The target was a histidine kinase/HSP90-like ATPase domain from a Thermoleophilaceae bacterium. Its binding site spanned helices, strands and nearby loops, and mixed charged with hydrophobic side chains. The binder was an antibody Fv, numbered here sequentially along each chain. All structures and outcomes were predicted rather than measured, and real binding may differ.

Target sequence: MSAQPELIDLDAPLAGDFLAVVRLIIGGIAERVDFAFEEIDDLQLAVERLLAEAGTEGTVHLRFEVRDEAIRAHVGPLDERAVAHALRDGDAPLGELTLGRILTTVVDSFGVEDAGKDQIVVRLDKRRGWA

Starting Fv: VH: EVQLVESGGGLIQPGGSLRLSCAASGLNVGDYGMSWVRQAPGKGLEWVSVINARGRTGYADSVKGRFTISRDNSKNTLYLQMNSLRAEDTAVYYCARLNPFGHSWGQGTLVTVSS VL: DIQMTQSPSSLSASVGDRVTITCQASQDIFGYHNWYQQKPGKAPKLLIYDENKLNTGVPSRFSGSGSGTDFTFTISSLQPEDIATYYCQQKMFRESTFGQGTRLEIK

Each candidate was built on and compared with the reference, the best design up to that point.

## Candidate 1

Heavy-chain R97→P, in CDR-H3, was predicted to bind less strongly than the reference. The arginine had formed a salt bridge with target D89, whereas the variant could not be placed reliably. Proline removes the charge and constrains the backbone, and either effect could have mattered.

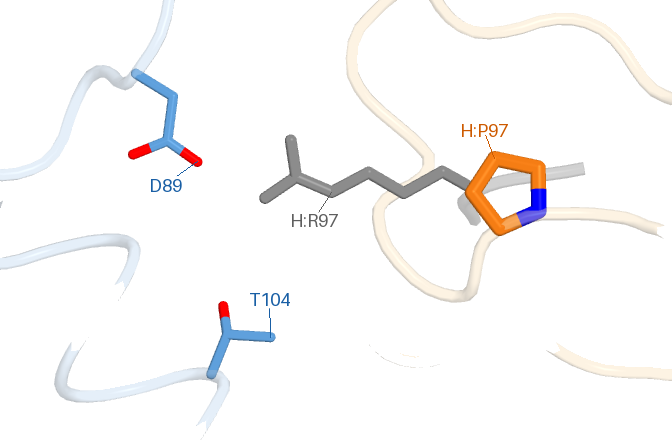
Heavy-chain R97→P near target D89 and T104, with the old side chain gray, the new one orange and target residues blue. The close-ups each come from a single predicted structure, whose polar contacts are dashed; the description keeps to bonds found in a majority of the models.

## Candidate 2

Heavy-chain G33→Y (CDR-H1) with G58→L (CDR-H2) was computed to be favorable for binding. The first glycine had only grazed target T104, and the second had no lasting contact. Tyrosine lay against target T104 and W130, leucine reached target A131, and heavy-chain N52 and T57 also engaged W130. The added bulk probably covered unused surface, although neither change was tested alone. This candidate became the reference.

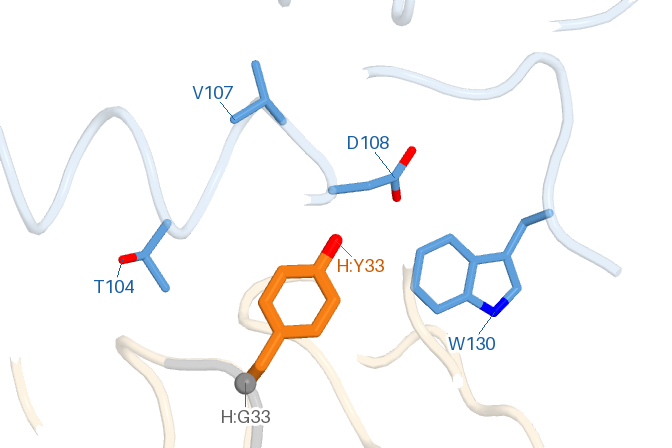
Heavy-chain G33→Y near target T104, D108 and W130.

## Candidate 3

With heavy-chain R97→H and F101→E in CDR-H3, the modelled engagement was worse than the reference's. Histidine lost the arginine's light contacts in this pose. Phenylalanine had nestled among target L87, R88, F110 and V112, whereas glutamate hydrogen-bonded to target T104 and approached the similarly charged D89. Trading hydrophobic contact for repulsion plausibly contributed.

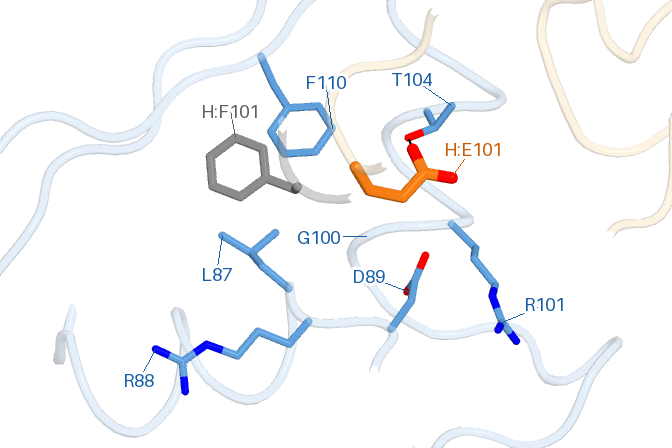
Heavy-chain F101→E near target L87, R88, D89, T104 and F110.

## Candidate 4

Light-chain F30→Y (CDR-L1) with F93→L (CDR-L3) gave a far looser predicted binder. The first ring had rested on target R67 and R72, the second on target M1, D108, D125 and R127. No dependable arrangement emerged for the variant, leaving the responsible change unknown.

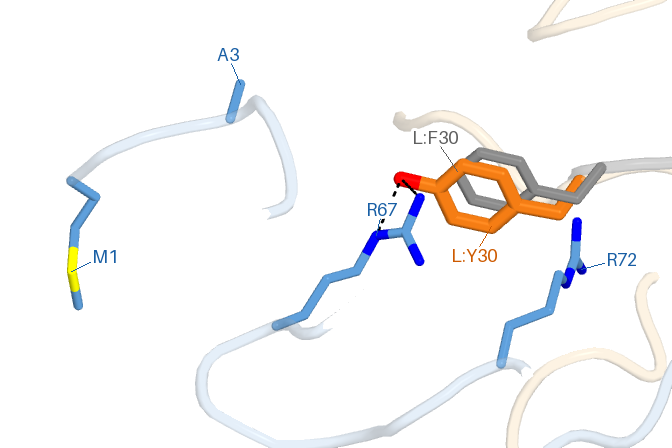
Light-chain F30→Y near target R67 and R72.

## Candidate 5

Calculations indicated that light-chain G31→N with F93→Y strongly disfavored complex formation. In CDR-L1, asparagine turned a faint contact with target R123 into a hydrogen bond. Tyrosine kept target D108 and R127 but lost M1 and D125, and several heavy-chain contacts disappeared. The loss of glycine's flexibility or the extra hydroxyl may have disturbed the fit.

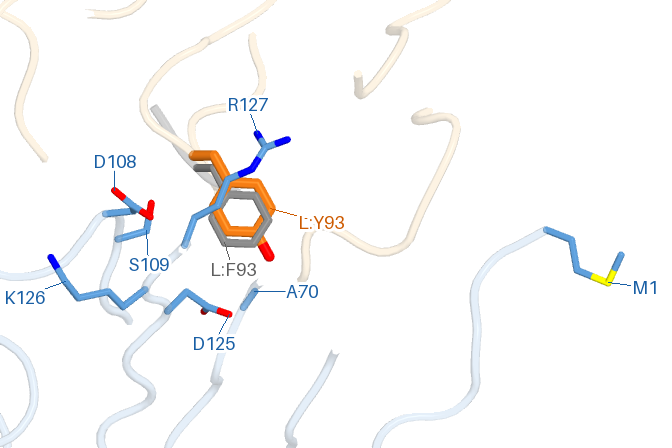
Light-chain F93→Y near target M1, D108, D125 and R127.

## Candidate 6

Introducing light-chain K53→N, in CDR-L2, was expected to leave binding about the same. Lysine had hydrogen-bonded to the backbone of target V112, while the shorter asparagine made no persistent contact. That bond therefore seemed dispensable, but the reference was retained.

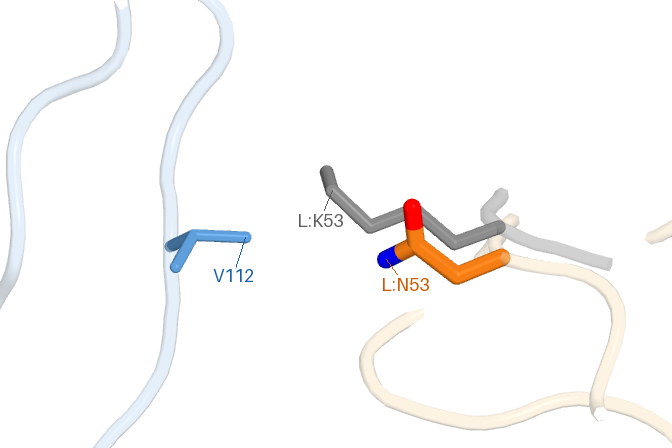
Light-chain K53→N near target V112.

## Candidate 7

The heavy-chain R54→S variant was predicted to bind far less strongly. From CDR-H2, arginine had formed salt bridges with target E38 and D42. Serine has neither the reach nor the charge to replace them, and the complex became uncertain. This single change suggested that the acidic patch was an important anchor.

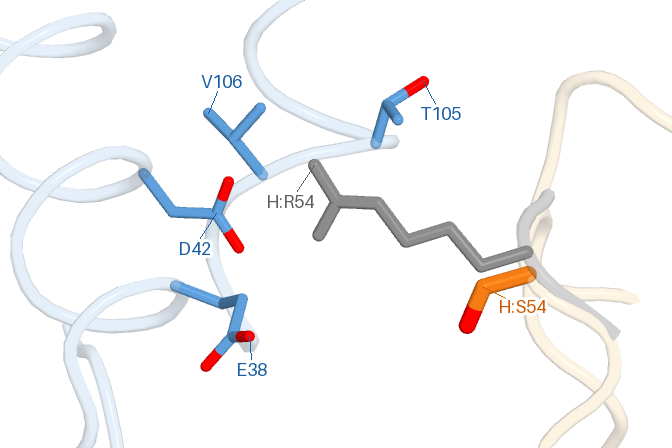
Heavy-chain R54→S near target E38 and D42.

## Candidate 8

Heavy-chain Y32→F (CDR-H1) with P100→M (CDR-H3) was unfavorable for computed binding. Tyrosine had leaned on target R101 and T104, but phenylalanine only brushed D89 and T104. Methionine reached target F110, G111 and V112, where proline had merely skimmed R88. The added contact apparently failed to offset a less snug ring or a less rigid loop.

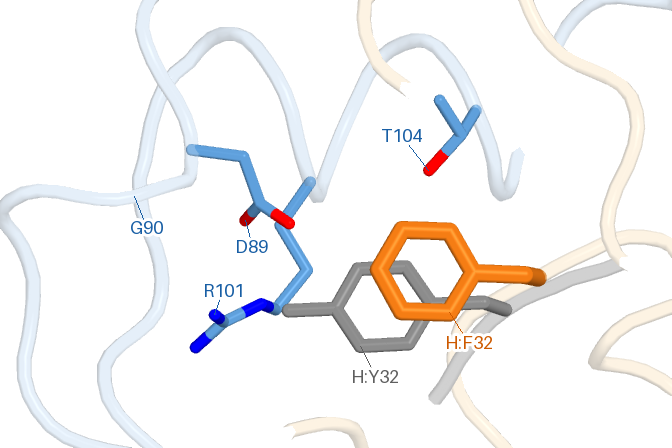
Heavy-chain Y32→F near target D89, R101 and T104.

## Candidate 9

With light-chain Y32→F and R94→I, predicted engagement was far worse. In CDR-L1, tyrosine had covered target S109 and F110 and hydrogen-bonded to R123 and D125. In CDR-L3, arginine had paired with target D108 and bonded to the backbone of R127 and G129. Both replacements lacked these polar groups, and no reliable complex was obtained.

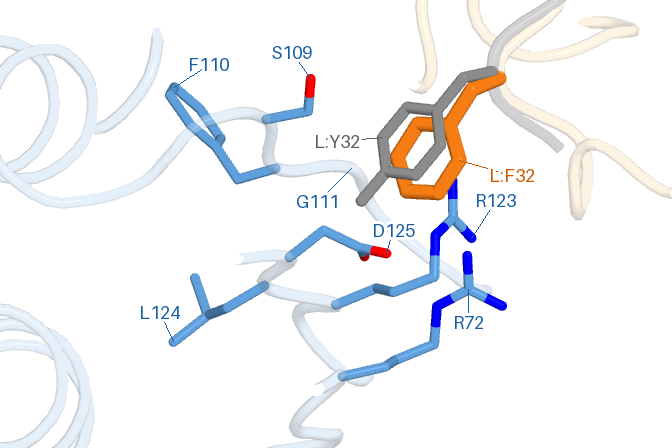
Light-chain Y32→F, laid onto the reference pose, near target S109, F110, R123 and D125.

## Candidate 10

Light-chain Y32→Q alone made the Fv a far looser binder in the model, with no trustworthy placement. Glutamine can form hydrogen bonds, but cannot reproduce the broad ring that had lain across target S109, F110, R123 and D125. The position probably needed tyrosine's shape, and perhaps its hydroxyl too.

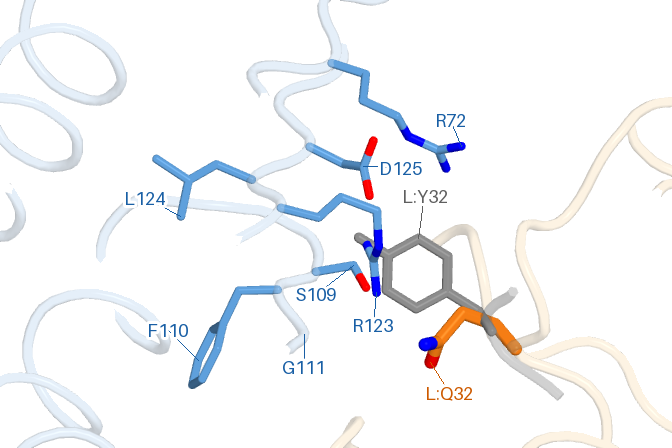
Light-chain Y32→Q near target S109, F110, R123 and D125.

## Candidate 11

Light-chain R94→D with E95→H was calculated to disfavor the complex strongly. These CDR-L3 neighbors had formed complementary salt bridges, arginine with target D108 and glutamate with target R127. The variant's position was unresolved, but aspartate would be expected to repel D108, and histidine cannot supply an acidic partner for R127.

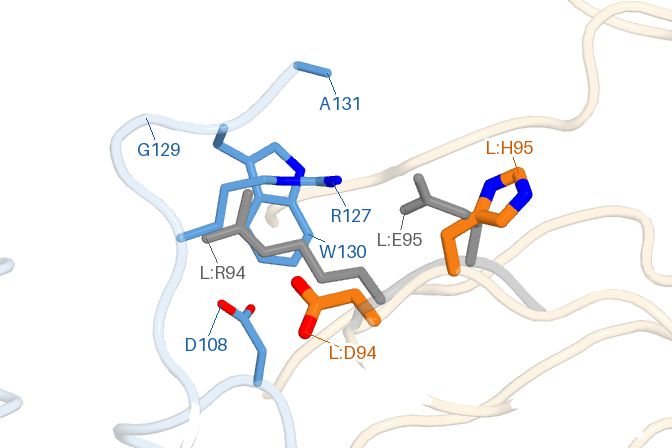
Light-chain R94→D and E95→H, laid onto the reference pose, near target D108, R127 and W130.

## Candidate 12

Introducing light-chain I29→F and F30→D, in CDR-L1, was expected to improve binding. Isoleucine had made no steady contact, and its replacement just reached target S2. Aspartate exchanged aromatic contact with target R67 and R72 for a salt bridge to R67 and a backbone hydrogen bond with R72. Charge pairing plausibly outweighed repulsion from target E65, although the changes were not separated. This candidate became the reference.

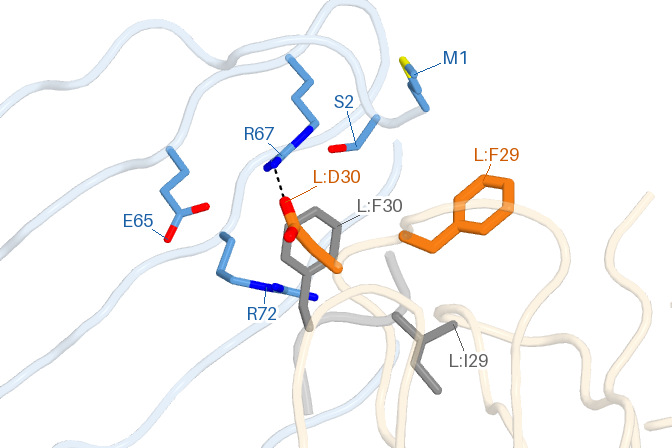
Light-chain I29→F and F30→D near target S2, E65, R67 and R72.

## Candidate 13

The heavy-chain R56→N variant, in CDR-H2, was predicted to bind more strongly. Both side chains touched target W130, so local contacts did not explain the gain. Elsewhere, light-chain D30 gained a salt bridge with target R72 and light-chain Y32 reached target F110 and G111, while heavy-chain L58 lost its contacts. The Fv may have settled differently. This candidate became the reference.

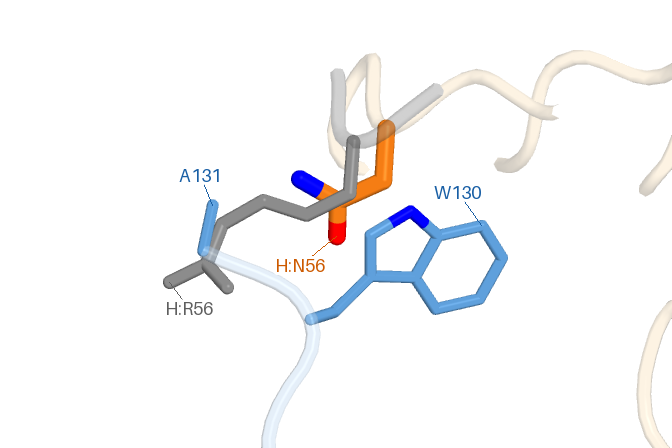
Heavy-chain R56→N near target W130 and A131.

## Candidate 14

Heavy-chain Y33→F with F101→T was unfavorable for modelled binding. The new phenylalanine kept target T104 and W130 and added D108. Threonine, however, touched only target G100, abandoning L87, R88, F110 and V112, and the salt bridge from heavy-chain R97 to target D89 disappeared. As in candidate 3, losing the CDR-H3 ring was a likely but unisolated cause.

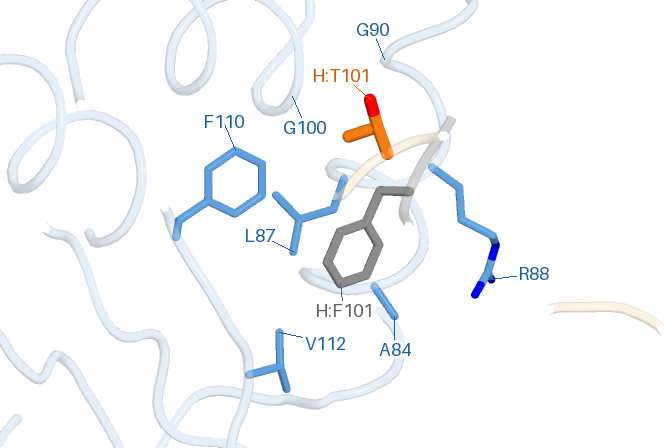
Heavy-chain F101→T near target L87, R88, G100, F110 and V112.

## Candidate 15

With heavy-chain N56→M, the target was engaged less well in the prediction. Methionine lost asparagine's contact with target W130, and the Fv adopted a different pose. Since asparagine had also outperformed arginine, a compact polar side chain seemed to suit this position better than a long one.

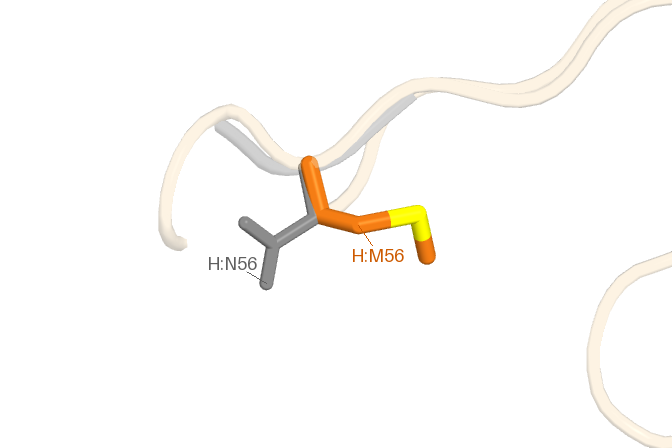
Heavy-chain N56→M, with the old binder laid onto the new pose and no target residue close enough to draw.

## Candidate 16

Heavy-chain N52→W with light-chain D30→Y produced a far looser predicted binder that could not be positioned with confidence. Asparagine had touched target W130, where tryptophan might have been too bulky. Tyrosine could not preserve aspartate's salt bridges with target R67 and R72. Either change could have been responsible.

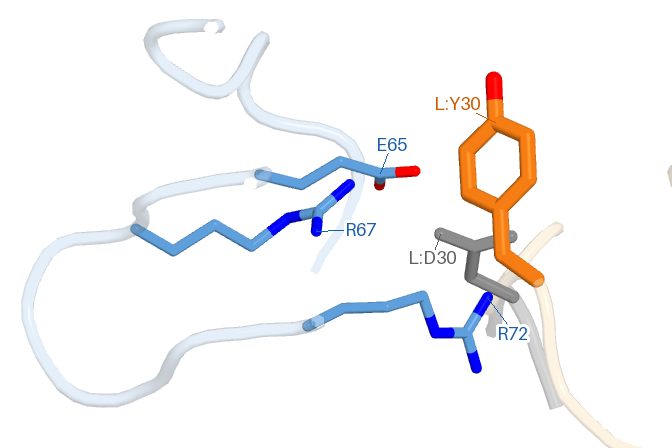
Light-chain D30→Y, laid onto the reference pose, near target E65, R67 and R72.

## The resulting design

Candidate 13 was the best overall, with a confidently modelled interface and far better predicted binding than the starting Fv. It carried heavy-chain G33→Y, R56→N and G58→L, and light-chain I29→F and F30→D.

Final Fv: VH: EVQLVESGGGLIQPGGSLRLSCAASGLNVGDYYMSWVRQAPGKGLEWVSVINARGNTLYADSVKGRFTISRDNSKNTLYLQMNSLRAEDTAVYYCARLNPFGHSWGQGTLVTVSS VL: DIQMTQSPSSLSASVGDRVTITCQASQDFDGYHNWYQQKPGKAPKLLIYDENKLNTGVPSRFSGSGSGTDFTFTISSLQPEDIATYYCQQKMFRESTFGQGTRLEIK

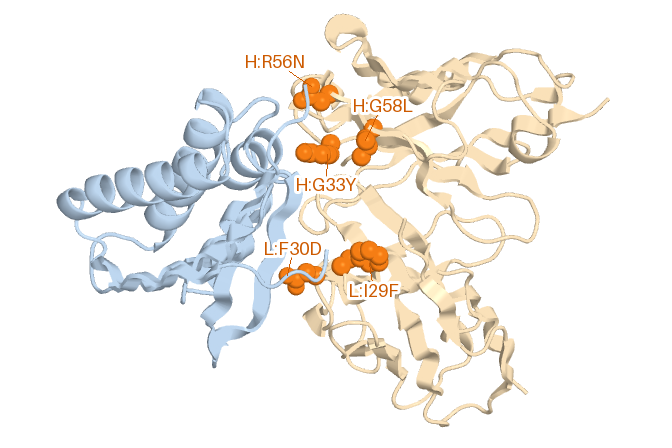
The final complex, with the target pale blue, the binder pale orange and the changed side chains as orange spheres.

The predictions favored aromatic contacts supported by matched charges. Single changes gave the clearest evidence, supporting arginine at heavy-chain 54 and 97, opposite target D42 and D89, tyrosine at light-chain 32, across target S109, F110 and D125, and asparagine at heavy-chain 56, beside target W130.

Paired changes pointed less directly to rings at heavy-chain 33, against target T104 and W130, and heavy-chain 101, against target L87, F110 and V112, and to phenylalanine at light-chain 93. They also favored aspartate at light-chain 30 for target R67 and R72, and arginine at light-chain 94 for target D108. Light-chain 53 tolerated a shorter, neutral residue.

Predicted binding was poorer in designs that removed these salt bridges, placed acids near target D89 or D108, or replaced the central rings with smaller polar side chains. Even small alterations to those rings called for caution, and an added contact did not by itself make a better design.